Q: What is the target, and how does the starting design sit on it?

A: The target is an HD/PDEase domain-containing protein from Bacteroidota, possibly just one domain of it. The binder is a 122-residue nanobody that starts without any well-defined placement on the target. All structures and binding outcomes here are computer predictions, not measurements.

Q: These are the chains, each numbered sequentially.

Target: MQVEQAGGFILDKIKKELPKHFHYHNADHALDVYTAAKQIAAGEGIIGDELELLLTAAYYHDSGFLFGQVNHEAGSCKNARQHLPDFGYTSDEIEQVCDIIMATKMPQNPHNHLGQIICDADLDYLGRNDFFILSKRLFSELVITDHLESELEWDRQQVKFLQSHHYFTQTALRLRAEGKNEHLKIITKKI

Starting nanobody: EVQLQASGGGLVQAGGSLRLSCAASGSSVDDLVMAWYRQSPGKERELVAKSSLGLTRYADSVKGRFTISNDAAKNTVDLQMNSLKPEDTAVYYCNAYPIYRALYLGSGGEVWGQGTQVTVSS

Here is the predicted structure of the unmutated complex.
Amino acid sequence: MQVEQAGGFILDKIKKELPKHFHYHNADHALDVYTAAKQIAAGEGIIGDELELLLTAAYYHDSGFLFGQVNHEAGSCKNARQHLPDFGYTSDEIEQVCDIIMATKMPQNPHNHLGQIICDADLDYLGRNDFFILSKRLFSELVITDHLESELEWDRQQVKFLQSHHYFTQTALRLRAEGKNEHLKIITKKI
Amino acid sequence: EVQLQASGGGLVQAGGSLRLSCAASGSSVDDLVMAWYRQSPGKERELVAKSSLGLTRYADSVKGRFTISNDAAKNTVDLQMNSLKPEDTAVYYCNAYPIYRALYLGSGGEVWGQGTQVTVSS
């Protein structure tokens, strides 16, 4: 599996073709999730082919935004099936990548360890020092796409989401749970 | 799975009132973004009112006349329509999606109720 070549291809495609109003769901987010997935996978002891499948899924998981917002996880699997054969992936490997991608569909309900890792990587930012920067990008995107109208609505939605969210892996719990709880406290004071 | 059932439409004279109700099953209304839309003949479906976590929004054309409210005991979202005008004549639809949907922009969990006709005679 030529993971870095397959990832480079889809990131370049996203950078060139994605509408500019996607302030969060863009190539930088795909790289952020890739980086988080690699860190969490190391803490979880994931190596070899499983690591390659996971990192491929991280690169591709939001590529479905090129087809629009609705069911973007299925669109990401369409991109994976279309392009991954050119990078030395077998049909079985591609379906495993797609299973990992589909685990990112909300609400999160991963069925295996790689699914847990990609879910934690997708929401790694909730517990990081750059949380409010990335949260503001997502807010701006949601305002432009007519999903949100005010910061108060956003702050209330974030509190509800942070209260319901739990990291699945021990690695992500250790790295991010305290930071996430601090962010929840900060936002809760605003509402 | 969330399902919505709208009721309360009918014929009313201008200046009259109606109350629409949208019953939710499969989730609490407090975990949903709930909205009423309407569609007049030959026009696009438009937002009338929205309720999210105690926040409400209204279309300018209905502000001050319509009130959206959640009833957690009945698990409904209601639209109280006062001072009705002939231009309020439309099919009214309730809509819901999970509050956390905003974080992933997918279509997951969005549902529509059946339309209910409101006719306001002059």

Taking this nanobody as the baseline, what does L55E in its CDR2 do?

A: Predicted affinity falls. The mutation trades a hydrophobic side chain for an acidic one, but neither version docks convincingly, so contacts cannot explain the drop.

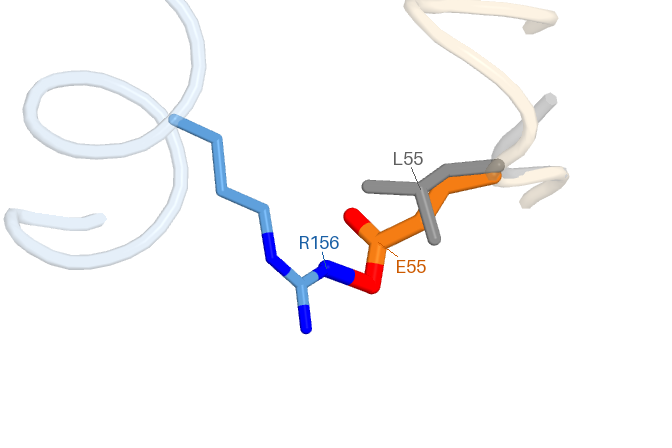
L55E near target R156, with the old binder laid onto the new pose, the old side chain gray, the new one orange and target residues blue. Only one of the repeated predictions is pictured each time, with dashes for its possible hydrogen bonds; the discussion ignores those that don't recur across predictions.

Q: What about D30L in CDR1?

A: It is predicted to be neutral. Replacing the charge with leucine leaves the placement unresolved, and the starting design remains the baseline.

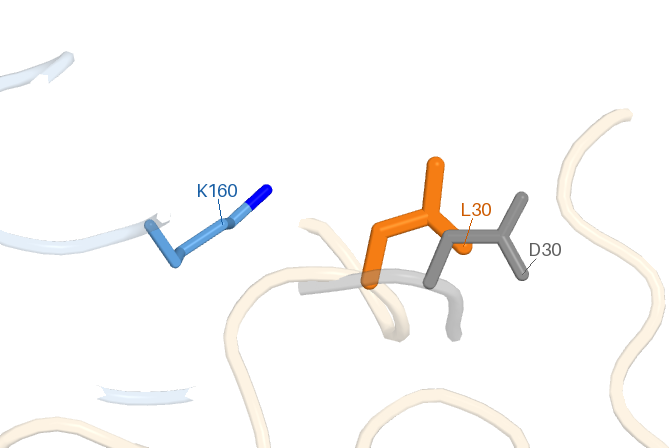
D30L beside target K160.

Q: How does Y97L+R101L+L105F+G106Y in CDR3 fare?

A: Predicted affinity is higher, and this variant becomes the baseline. A defined pose appears. Binder Y106 nestles among target H25, F65, Q69, E141 and L142, hydrogen-bonding to E141. Binder F105 rests against target H147, and binder L101 against target M106 and P107, while L97 makes no consistent contact. The new rings and leucine plausibly supply nonpolar surface for docking, though no single mutation can take the credit.

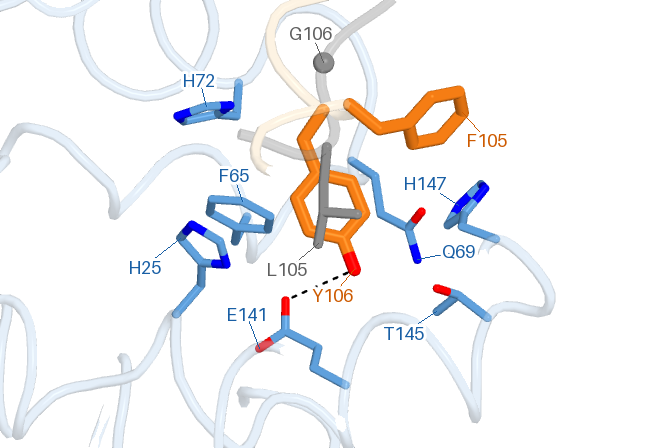
G106Y and L105F with target H25, F65, Q69, H72, E141, T145 and H147.

Q: What happens with L53V in CDR2?

A: Predicted affinity rises sharply, and the mutation is carried forward. Like leucine, valine touches target R156 and Q157 and makes a backbone hydrogen bond to R156, but it exchanges target K160 for E153.

Neighbors shift too. Binder S52 gains target E153, binder A102 moves from target Q157 to L142, and binder Y104 reaches target P107 as binder L101 leaves M106 and P107. The shorter side chain may let both loops settle more closely against the target.

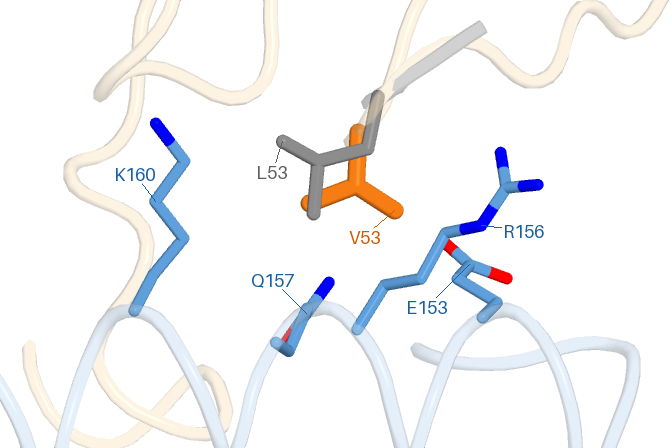
L53V with target E153, R156, Q157 and K160.

Q: And Y100G in CDR3?

A: This is predicted to be beneficial and joins the baseline. The tyrosine lies against target F161, whereas glycine only grazes Q157 and F161. Losing a contact does not explain a gain, but less bulk or a more flexible backbone may help the rest of CDR3 fit.

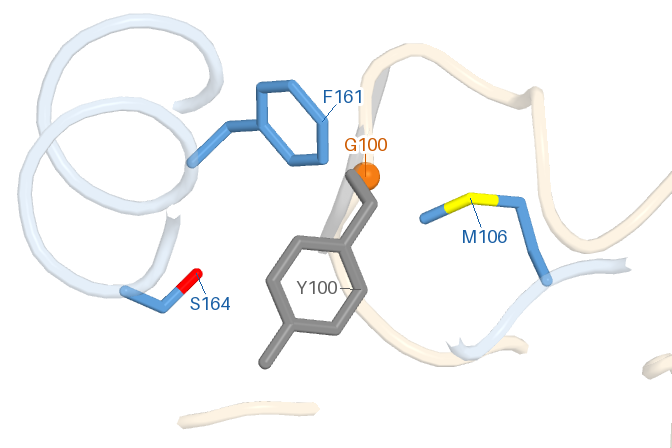
Y100G with target M106, F161 and S164.

Q: What comes of K50A+V53I+L55F+R57K in CDR2?

A: Predicted affinity is much lower, and the pose becomes uncertain. In the baseline, binder K50 forms a salt bridge with target E153 and a hydrogen bond to the H147 backbone, while binder R57 pairs with target D146 and E149. Binder V53 and L55 lie along the target helix around E153 and R156. Removing a charge and enlarging both hydrophobic residues may each disturb this fit.

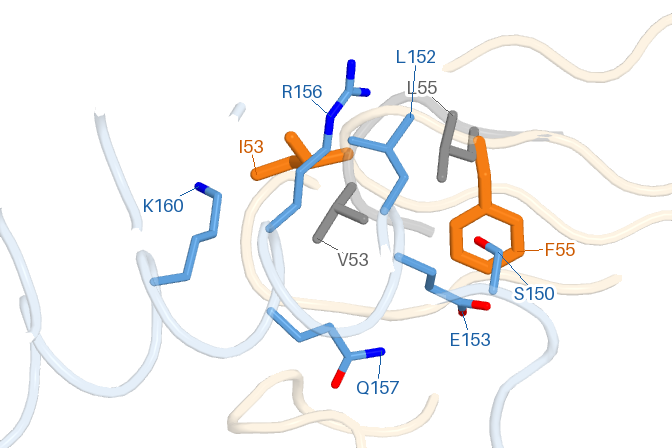
L55F and V53I with target S150, L152, E153, R156, Q157 and K160, the variant laid onto the earlier design's pose.

Q: What is the result of G54Y+L55F+A102H+L103I?

A: The set is predicted to be strongly deleterious, with no reliable docking left. In the baseline, binder G54 skims target R156 next to binder L55, A102 sits against target L142 and H147, and L103 touches target F161. Rings replacing glycine and alanine could crowd the interface, but their effects cannot be separated from the other mutations.

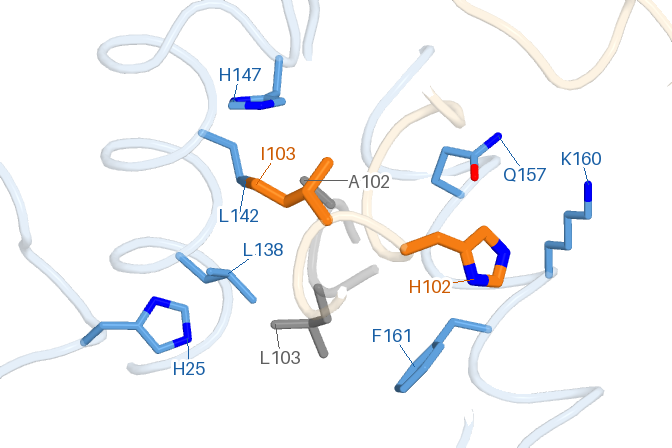
L103I and A102H with target H25, L138, L142, H147, Q157, K160 and F161.

Q: How does R57Y compare?

A: Predicted affinity is about the same, so the baseline keeps arginine. Tyrosine gives up the salt bridges to target D146 and E149, but leans on E149 and E153 and hydrogen-bonds to S150. Binder K50 also gains a salt bridge to target E149. These contacts seem to compensate, suggesting that position 57 need not be charged.

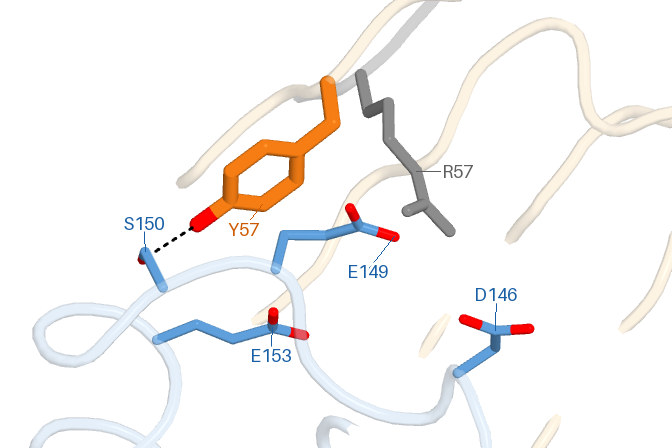
R57Y with target D146, E149, S150 and E153.

Q: What does V33I+L101P+Y106L+G108A do?

A: Predicted affinity falls steeply. Binder L101 in the baseline touches target L138, W154, Q157, Q158 and F161, with a backbone hydrogen bond to Q157. Proline, which has no backbone NH, keeps only L138 and F161.

Leucine at binder 106 still meets target H25, F65 and Q69, but loses L142, the hydrogen bond to E141 and the backbone bonds to N71 and H72. Binder positions 33 and 108 have little contact either way, so the losses at 101 and 106 are the likelier causes.

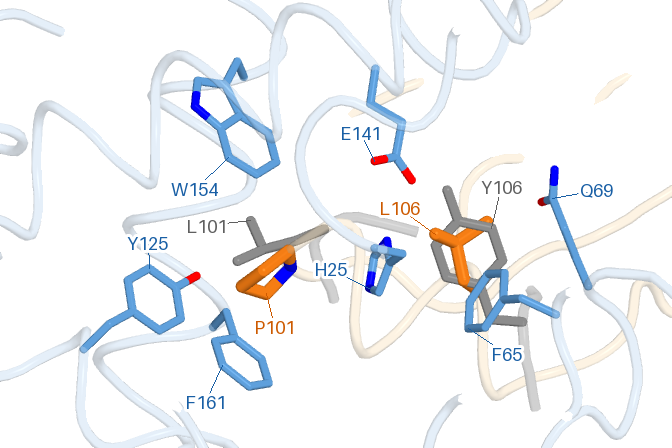
Y106L and L101P with target H25, F65, Q69, Y125, E141, W154 and F161.

Q: What about F105L alone?

A: Predicted affinity is lower. Phenylalanine spans target Q69, V70 and H147, whereas leucine reaches only H147. Binder L101 also loses target W154, Q158 and its hydrogen bond to Q157, so the broad ring may help hold other parts of CDR3 in place.

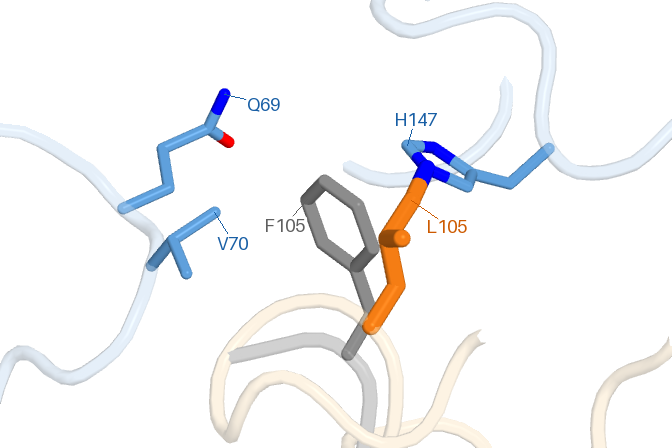
F105L with target Q69, V70 and H147.

Q: And S52A+R57N+L101V+F105L?

A: The combination is predicted to be deleterious. Alanine lacks the hydroxyl with which binder S52 bonds to target E153 and Q157, and asparagine at 57 forms no salt bridges. Valine at 101 keeps the backbone bond to target Q157 and gains H147, but leaves L138, W154, Q158 and F161. Leucine at 105 again touches only H147. Since F105L lowers predicted affinity alone, the cost of the others is unclear.

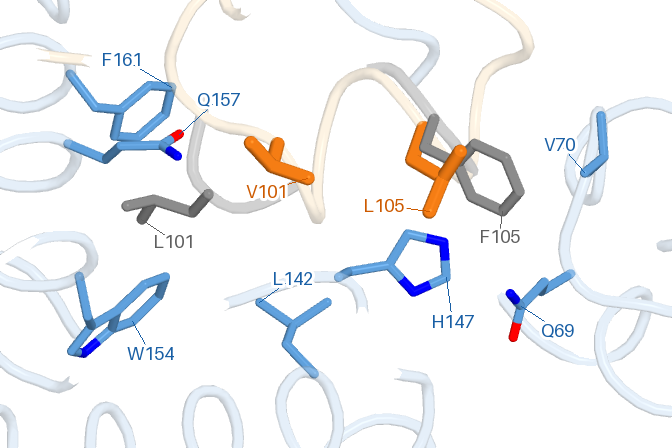
L101V and F105L with target Q69, V70, L142, H147, W154, Q157 and F161.

Q: How does D30S+D31N+K50R+L55D turn out?

A: Predicted affinity falls a long way, and the nanobody has no settled position. In the baseline, binder D30 makes a backbone hydrogen bond to target K160, and D31 a salt bridge that asparagine cannot form. K50R keeps the charge but changes its shape. L55D puts an acid where leucine meets target L152, E153 and R156, possibly repelling E153. Any of these could contribute.

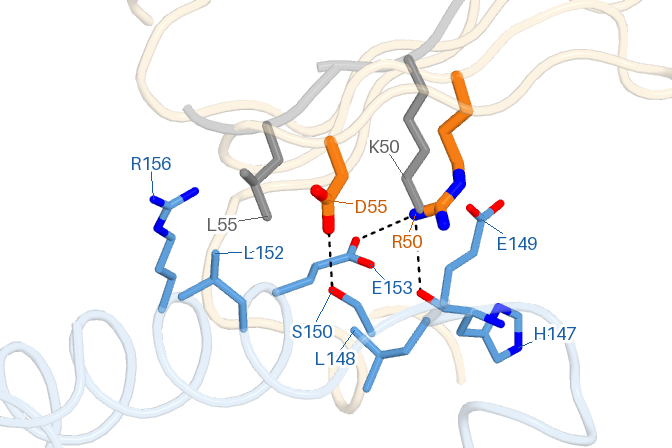
L55D and K50R with target H147, L148, E149, S150, L152, E153 and R156.

Q: What is the effect of L101M?

A: Predicted affinity is essentially unchanged, and leucine stays. Methionine loses target L138 but retains W154, Q157, Q158, F161 and the backbone bond to Q157. A flexible hydrophobic side chain of similar size appears to fill this site about as well.

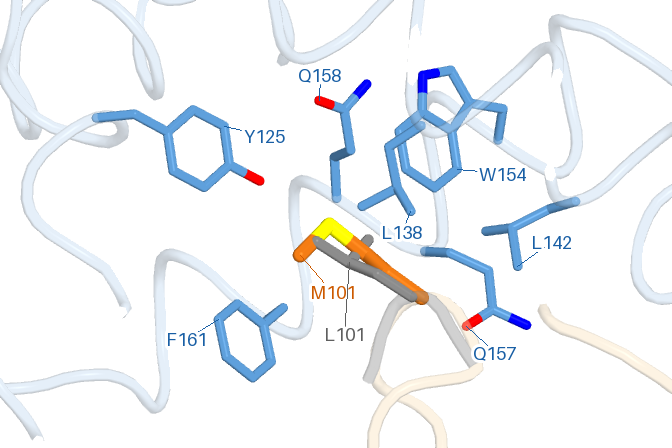
L101M with target Y125, L138, L142, W154, Q157, Q158 and F161.

Q: What happens with S52T+I99L+Y104F+Y106F?

A: Predicted affinity is far lower, although each mutation is chemically conservative. Threonine at 52 loses the hydrogen bonds to target E153 and Q157, and leucine at 99 keeps target K160 but loses Q157. The ring at binder 104 stays on target M106 while moving from P107 to L123 and F161. Phenylalanine at binder 106 lacks the hydroxyl for target E141 and also loses L142. Precise hydrogen bonding probably matters, though no mutation is isolated here.

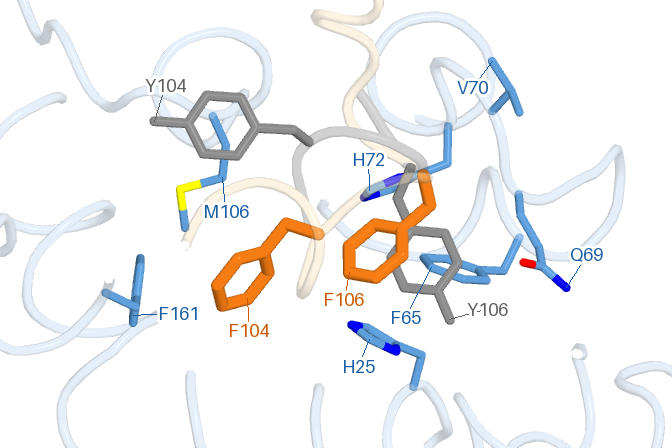
Y106F and Y104F with target H25, F65, Q69, V70, H72, M106 and F161.

Q: What does V53G do?

A: It is predicted to be highly deleterious, and the docking becomes unreliable. Glycine removes the side chain that lies against target E153, R156 and Q157, and may loosen CDR2. Together with L53V, this suggests that the site favors a compact side chain but needs to be filled.

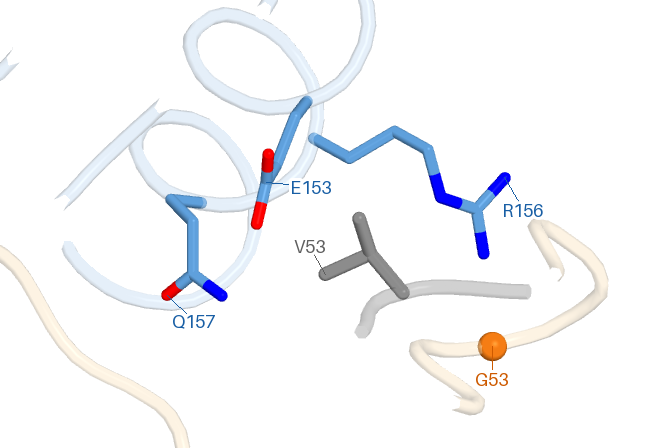
V53G with target E153, R156 and Q157.

Q: And L55I?

A: It is predicted to be neutral, leaving the baseline as it is. Isoleucine keeps target L152 and E153 but loses R156, and binder K50 loses its salt bridge to E153. Either aliphatic shape seems acceptable, and that salt bridge may be dispensable.

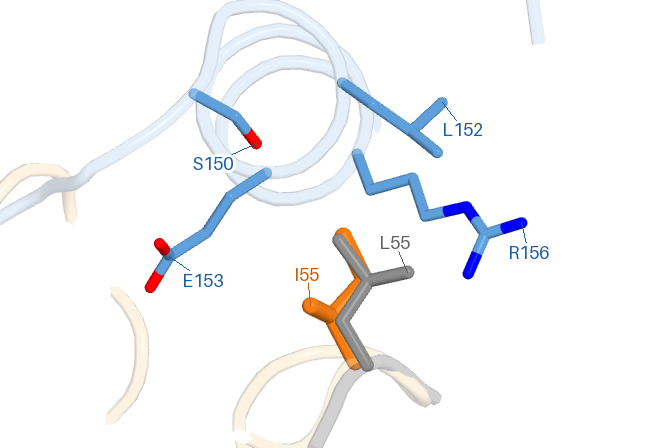
L55I with target S150, L152, E153 and R156.

Q: How does V53G+L101P+F105I+G108F fare?

A: Predicted affinity falls heavily, and no clear pose remains. V53G does this alone, so the others cannot be judged. They replace binder L101 at the site around target W154, remove the ring spanning target Q69, V70 and H147, and add bulk where binder G108 brushes target V70 and N71.

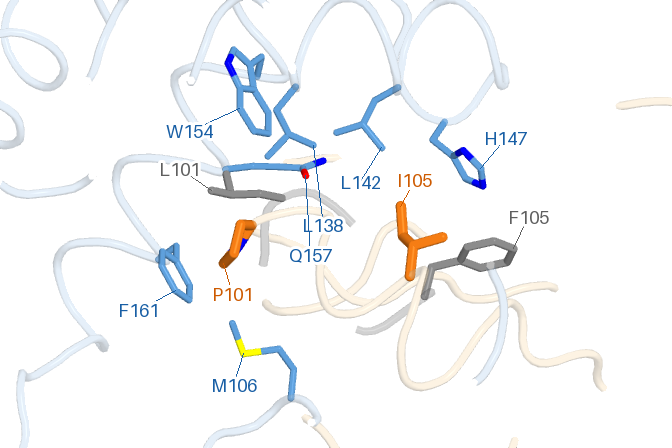
L101P and F105I with target M106, L138, L142, H147, W154, Q157 and F161.

Q: What about D30M+R57K+L103P+S107T?

A: Predicted affinity is much lower. Binder S107 hydrogen-bonds to target E73, K105 and M106, whereas threonine sits only loosely there, perhaps hindered by its extra methyl. Proline at 103 moves from target F161 to L138 and W154, and binder L101 loses W154 and Q157. Methionine at 30 loses target K160, while lysine at 57 keeps the salt bridge to E149 but not D146. Disruption of CDR3 is a plausible cause, though not an isolated one.

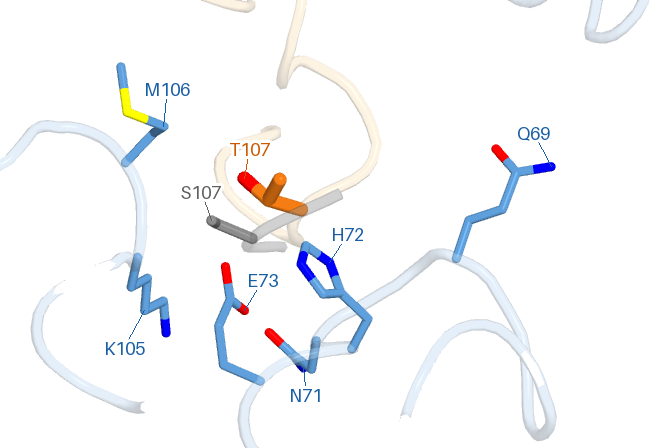
S107T with target Q69, N71, H72, E73, K105 and M106.

Q: Which design is best overall?

A: It is the baseline carrying L53V+Y97L+Y100G+R101L+L105F+G106Y, with a confidently modelled interface and far higher predicted affinity than the start.

Final nanobody: EVQLQASGGGLVQAGGSLRLSCAASGSSVDDLVMAWYRQSPGKERELVAKSSVGLTRYADSVKGRFTISNDAAKNTVDLQMNSLKPEDTAVYYCNALPIGLALYFYSGGEVWGQGTQVTVSS

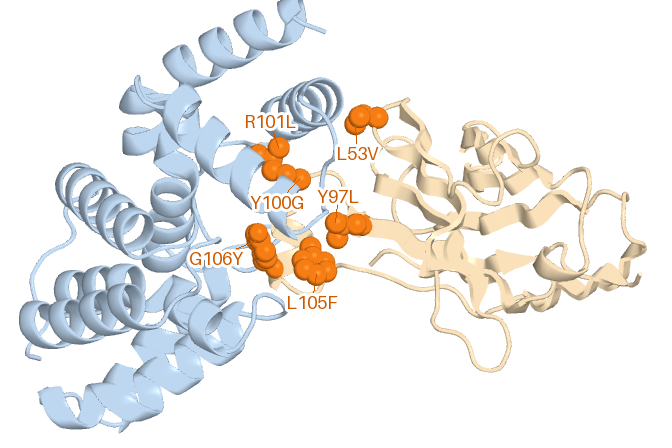
The final complex, target pale blue and binder pale orange, with side chains that differ from the start as orange spheres.

Q: What does this target want from a binder?

A: The predictions favor a CDR3 that combines hydrophobic contact with well-placed hydrogen bonds. That means leucine or methionine at binder 101 against target W154 and F161, phenylalanine at 105 across target Q69, V70 and H147, and glycine rather than tyrosine at 100. Tyrosine at binder 106, bonding to target E141, and serine at 107, bonding to target E73, also look important, though they change only alongside other mutations.

In CDR2, the predictions favor valine at 53 and leucine or isoleucine at 55 along the target's L152 to Q157 helix. Binder S52 adds hydrogen bonds there, K50 and arginine or tyrosine at 57 face the acidic patch around target E149 and E153, and D31 in CDR1 pairs with target K160.

The clearest things to avoid are glycine or leucine at binder 53 and leucine at 105. Acids at 55 also look unfavorable. With less certainty, since they occur only in combinations, the predictions argue against prolines at 101 or 103, rings at 54, 55 or 102, and substitutions that break the hydrogen bonds at 52, 106 and 107.